# A nanobody against the strands and helices of a Barnesiella DUF4286 protein

A phenylalanine on a β-strand was the landmark of this site, with side chains from all three of the starting nanobody's CDRs gathered around it. The target was a DUF4286 domain-containing protein from Barnesiella, possibly just one domain of it. All structures here were computer models, and every effect on binding was predicted from them rather than measured.

Target sequence: MIIFNTTYHADNARKDEFIDWLKESYIPTVVEHGLLREPQLTRIFADNEDEGTSLSLQFKSPDTESLERWHEECGEALLAEMQKRFGDQVLGFSTLLEVIDL

Starting nanobody: QVQLVESGGALVQPGGSLRLSCAASGFTSPPFLVRWYRQAPGKEREWVAGMDIIVGLTSYEDSVKGRFTISRDDARNTVYLQMNSLKPEDTAVYYCNVYSSKQYWGQGTQVTVSS

Structure prediction before any mutation:
């Protein structure tokens, strides 16, 4: 089980619009596609909040192959749409987390 | 001191190919995101392609999808933009953009597609 985490840094002027777009379009599209599941959107507390707002969006993926397939079938188009809509006012980078059972 | 240096811009005929390079140096932390932008005369700078360095996911603007490919060479700390099937509308100055602790920009390389 892998968590696909993306950390976004959004200009404060655009953050509400970005959060709304994530909730209304991005997340529903990913969930409807079906390979990534269990979305969680959080705000990251940071020292530089005057310069922008940091968010974490996480999905669960069964494995890296499912994530690669998701990107090919769904994710590339969504990332391109994000860039088209928000330009350099939203920057995102991803990390992969392996779930370790407690 | 951080430096981004683009190269590979040239004059090429329609249907031709070019490979742009973005060589990075002076970073104290690894880059997370690399992007290519372009600016045609009299137009605003527009996003062309991007790569999330950590997971290797790529994305492209609709008009270049299938023709342009972003890639990297970790050993040389260099990112490439392979441009195939070039059209006159691809004529622009191409810029490399890197995000690590903040955004960094190169000075650009001129691509001209003309017969």

Numbering runs sequentially along each chain, without an antibody scheme. The landmark was target F93, touched by binder F32, D52 and Y99. Binder D52 also hydrogen-bonded to target S94, including its backbone, while binder residues 57 to 60 ran past the helical residues H71 and E76. Each variant was made from, and compared with, the best design so far, called the working design.

## CDR2 at the target's strand

I54G, in CDR2, was predicted to be helpful. The isoleucine had rested against target T95, whereas the glycine only grazed S94. Binder L33 gained contacts with target G92 and F93, and binder L57 lost its contact with F4. The loop may have settled differently without a β-branched residue. I54G entered the working design.

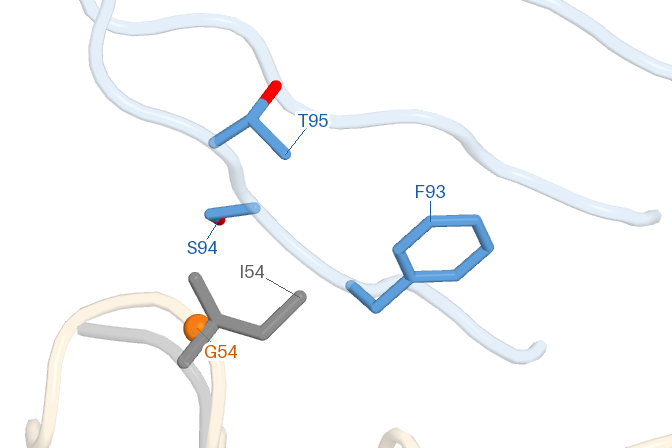
I54G beside target F93, S94 and T95, with the old side chain in gray, the new one in orange and target residues in blue, as in all the close-ups. Throughout, dashed lines are the polar contacts of just the one model drawn; a bond that most other predictions lack is treated as absent in the text.

With D52F, predicted affinity was far lower. The aspartate had lain against target F93 and S94 and supplied the hydrogen bonds to S94, which a phenyl ring cannot make. The variant could not be placed reliably on the target, so that explanation is an inference from the old contacts.

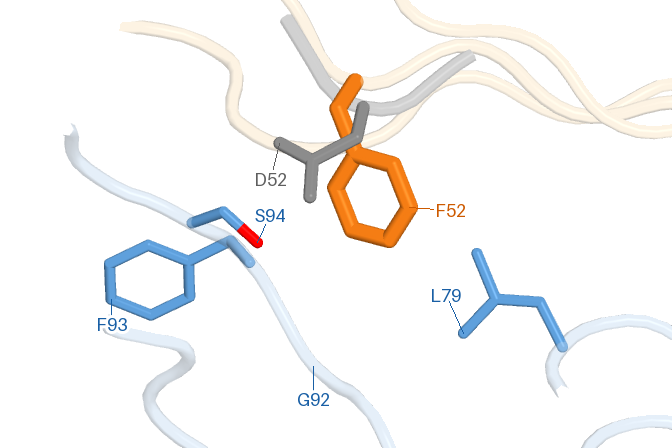
D52F, laid onto the earlier design's pose, near target L79, G92, F93 and S94.

D52N was predicted to diminish binding sharply, and it too gave no trustworthy complex. Asparagine is nearly the same size as aspartate, but it is neutral and trades one acceptor oxygen for a donor. This suggested that the site by target S94 needed the carboxylate itself. The working design kept D52.

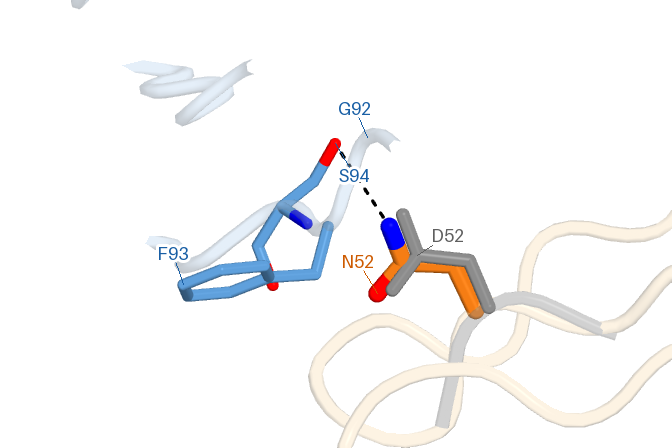
D52N with target G92, F93 and S94.

## CDR2 along the helices

The pair G54A/L57Q was predicted to be harmful. Binder G54 had skimmed target S94, and L57 had leaned on H71. Glutamine put a polar amide in place of a hydrophobic contact, and alanine may have restricted the loop. The modelled arrangement was uncertain, and neither mutation could be singled out.

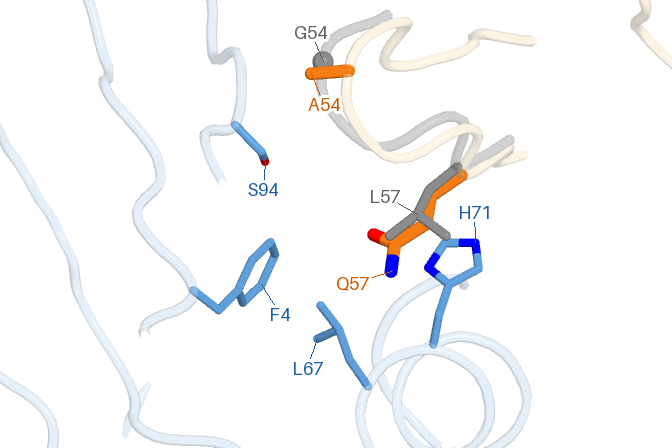
G54A/L57Q with target F4, L67, H71 and S94.

For S59R/Y99G, predicted affinity fell a long way. Binder S59 had only brushed target E76, while Y99 in CDR3 had covered L91. Arginine might seem a natural partner for that glutamate, but no dependable pose emerged to show a salt bridge. Its bulk, the loss of the tyrosine ring, or both could have been responsible.

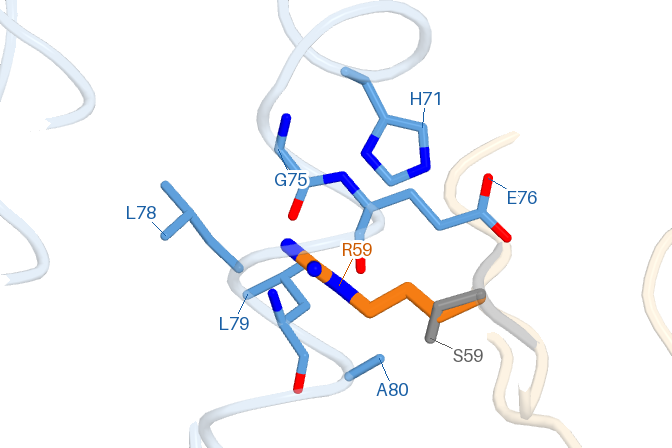
S59R, laid onto the earlier design's pose, among target H71, E76, L79 and A80.

L57T/S59T was predicted to be very harmful. It placed short, β-branched side chains where the binder had met target H71 and E76. Threonine offers less hydrophobic reach than leucine, though without a credible model of the complex the cause stayed open.

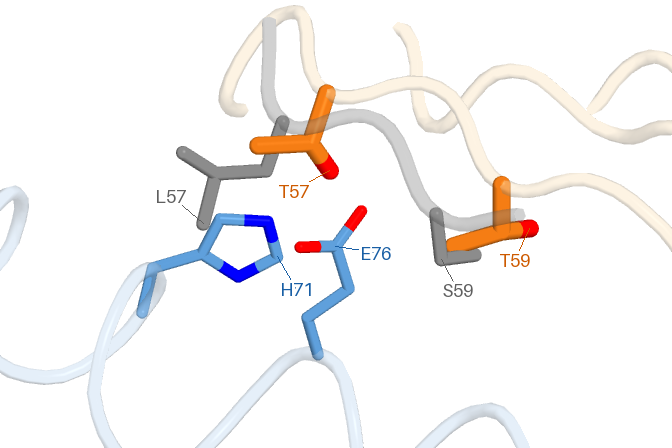
L57T/S59T with target H71 and E76.

At the same two positions, L57F/S59Y was predicted to boost binding greatly. Where leucine had touched only target H71, F57 nestled among F4, L67, W70 and H71, a largely aromatic and hydrophobic cluster well suited to a phenyl ring. Y59 stretched across target L79, A80 and Q83, well beyond the serine's reach.

Binder L33 lost its contacts with target G92 and F93, but the broader coverage of the helices probably outweighed that. Both mutations joined the working design, with the credit shared between them.

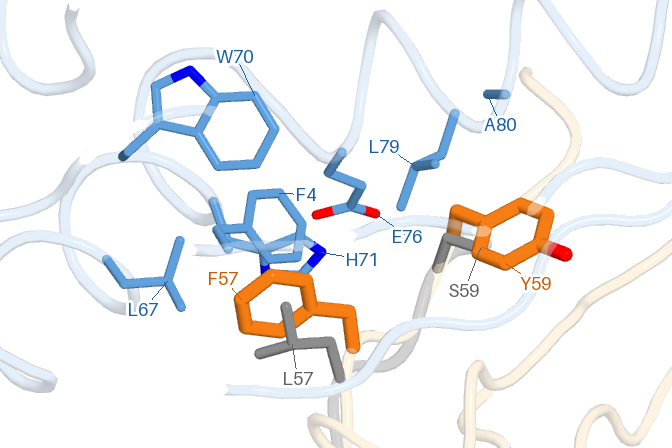
L57F/S59Y against target F4, L67, W70, H71, L79 and A80.

## Hydrogen bonds to target H71 and S94

Between the two new rings, T58Y gave a much lower predicted affinity. Binder residue 58 hydrogen-bonded to target H71 through its backbone both before and after, so the contacts did not explain the drop. Threonine may have helped hold this stretch of CDR2 in shape.

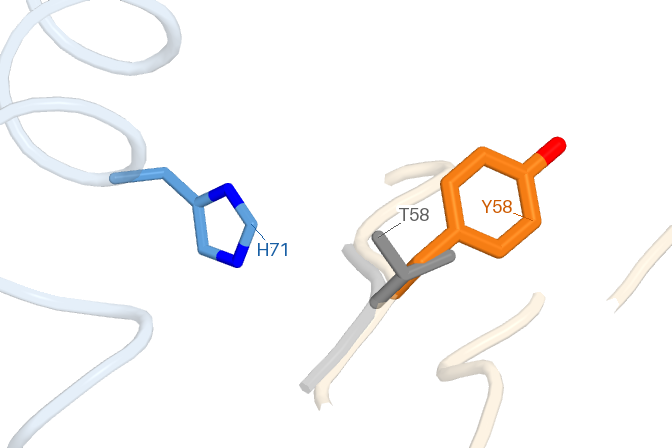
T58Y next to target H71.

D52I was predicted to diminish binding severely. The hydrogen bonds to target S94 disappeared, and the isoleucine turned up against T29 and C74 instead, while binder V55 lost a contact with F4. Such different neighbors suggested that the nanobody had shifted on the target once its polar anchor was gone.

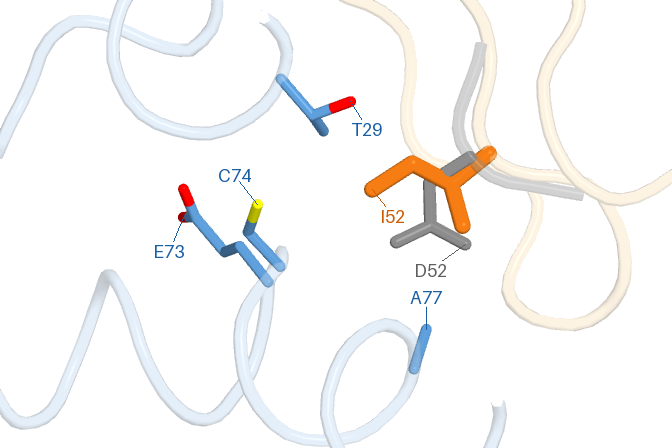
D52I near target T29, E73, C74 and A77, with the old binder laid onto the new pose.

Predicted affinity was also far lower with D52N/T58N. Here N52 did hydrogen-bond to target S94 and its backbone, and N58 kept the backbone bond to H71, but the aspartate's close contact with F93 and S94 was lost. Either mutation could have contributed, although the result agreed with the earlier D52N variant. Preserving the hydrogen bonds was apparently not enough.

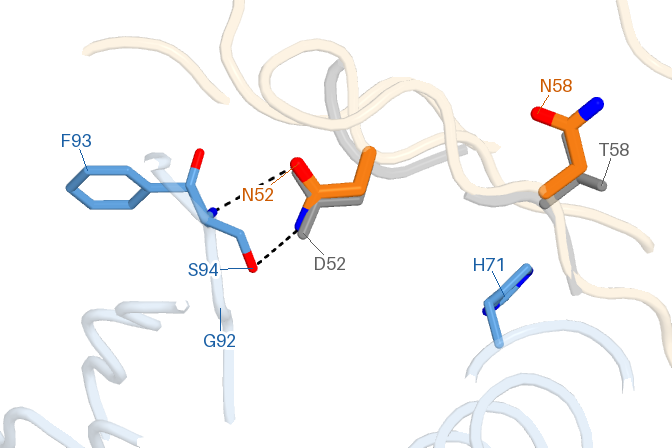
D52N/T58N with target H71, G92, F93 and S94.

## CDR3 beside target L91

Q103I was predicted to boost binding. The glutamine had touched target L91, and the isoleucine kept that contact while also reaching D88 in the adjoining loop. A hydrophobic side chain is plausibly a better neighbor for leucine than an amide, which pays a price for shedding water. Q103I was carried forward.

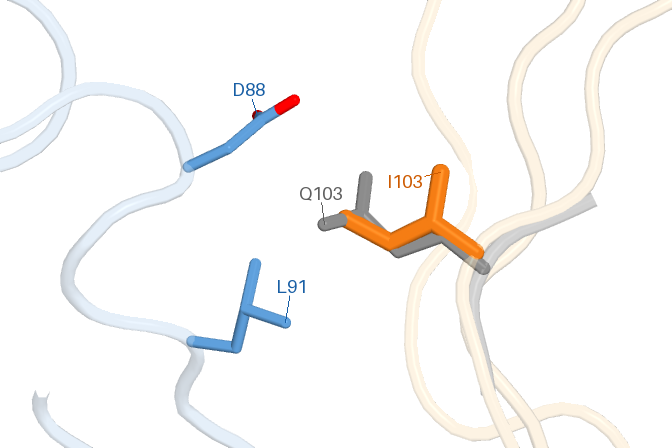
Q103I against target D88 and L91.

## CDR2 across both surfaces

G54Y/Y59V lowered predicted affinity. Y54 spread over target S94, T95 and L96, and binder L33 and Y99 picked up contacts around F93. On the helical side, V59 touched target E76, L79 and A80 but lacked the tyrosine's contact with Q83. Binder R35 and Y37 also lost their hydrogen bonds to Q83, and W47 came away from A80.

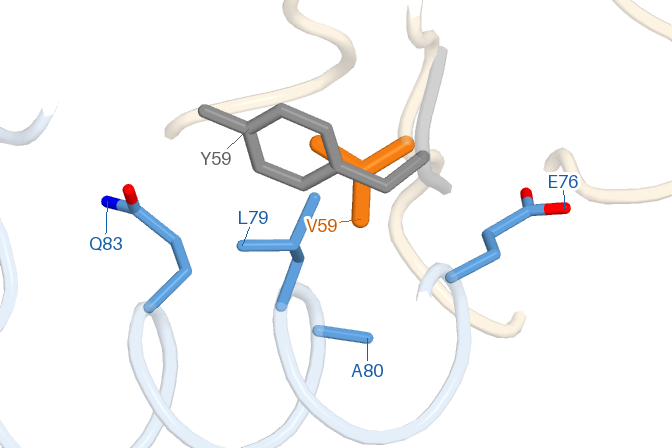
Y59V with target E76, L79, A80 and Q83.

Alone, G54Y was predicted to be harmless, with about the same affinity as the working design. The ring lay on target T95 and L96, where glycine had made only a glancing contact with S94, yet the extra coverage brought no net gain. This pointed to Y59V as the likelier problem in the previous variant. It also showed that glycine's earlier advantage over isoleucine was not simply a matter of size. G54 stayed.

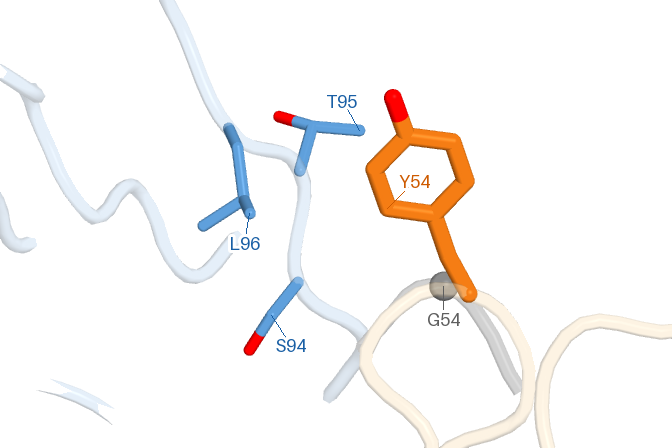
G54Y over target S94, T95 and L96.

D52R/G54K was predicted to be strongly harmful. It brought two long, positive side chains to an uncharged stretch of the target's strand and removed the carboxylate that had bonded to S94. No convincing pose was found. Losing D52 could account for the result, but the lysine's role was not isolated.

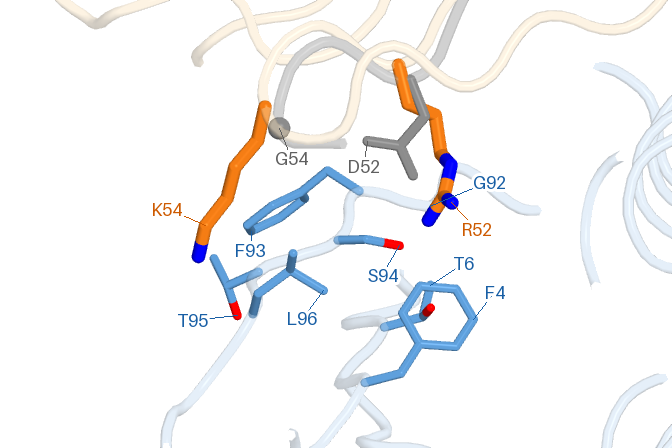
D52R/G54K, laid onto the earlier design's pose, near target F4, T6 and the stretch from G92 to L96.

With D52I/T58N, predicted affinity was lower. I52 touched target L79 in place of F93 and S94, giving up the hydrogen bonds, while N58 retained the backbone bond to H71. The drop was milder than for D52I earlier, but the working design had changed in between, so this was no evidence that T58N helped.

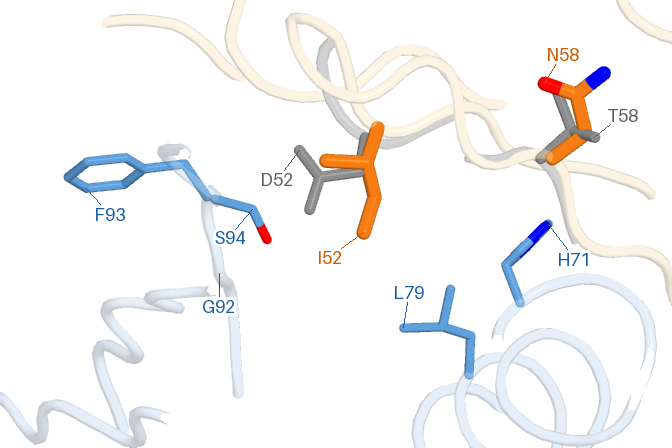
D52I/T58N with target H71, L79, G92, F93 and S94.

Y59R was predicted to diminish binding. The arginine lay along target L79 and A80, formed no salt bridge with E76 and lost the tyrosine's contact with Q83. Binder Y60 gained a contact with E76, but Y37 lost its hydrogen bond to Q83. As with valine, replacing the ring appeared to loosen the network around that glutamine, and Y59 was retained.

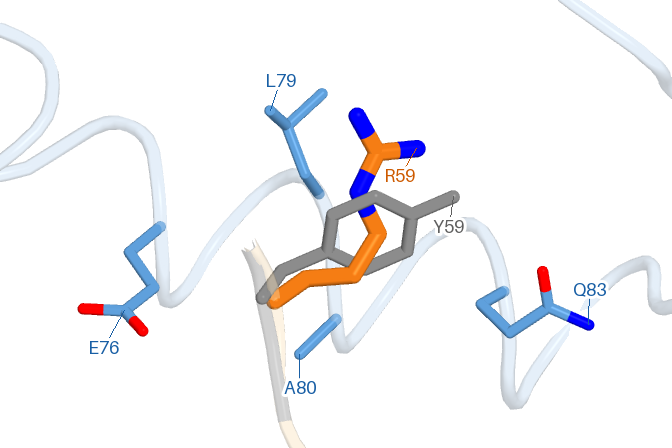
Y59R beside target E76, L79, A80 and Q83.

## The whole interface

The best design overall was I54G/L57F/S59Y/Q103I. Its predicted affinity was far higher than that of the starting nanobody, and its interface was modelled with confidence.

Final nanobody: QVQLVESGGALVQPGGSLRLSCAASGFTSPPFLVRWYRQAPGKEREWVAGMDIGVGFTYYEDSVKGRFTISRDDARNTVYLQMNSLKPEDTAVYYCNVYSSKIYWGQGTQVTVSS

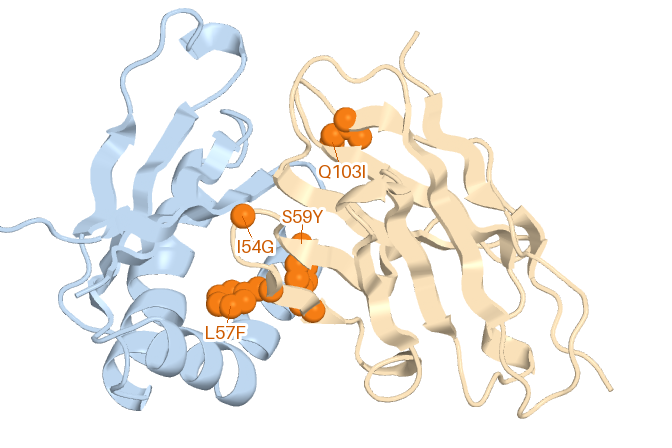
The final complex, with the target in pale blue, the binder in pale orange and the side chains that differ from the start as orange spheres.

On the target's strand, the predictions favored aspartate at binder position 52, bonded to S94 and flanked by F32 on target F93 and V55 on S94 and L96. Every variant that replaced D52 fared worse, even with asparagine. Position 54 accepted glycine or tyrosine about equally, and glycine was preferred to isoleucine. Around target L91, the models favored isoleucine at 103 alongside Y99, whose own contribution was never isolated.

On the helices, the predictions favored a pair of aromatic rings: F57 in the cluster of target F4, L67, W70 and H71, and Y59 across L79 and Q83. Threonine was best left between them. In the final model, binder R35 and Y37 engaged target Q83 and D88, W47 covered A80, Q83 and K84, and D62 formed a salt bridge with K84, though none of these binder residues was mutated.

The changes to avoid, by these predictions, were any loss of the carboxylate at 52, tyrosine at 58, and valine or arginine in place of Y59. Polar residues at 57 also looked unpromising, although they were only tried alongside other mutations.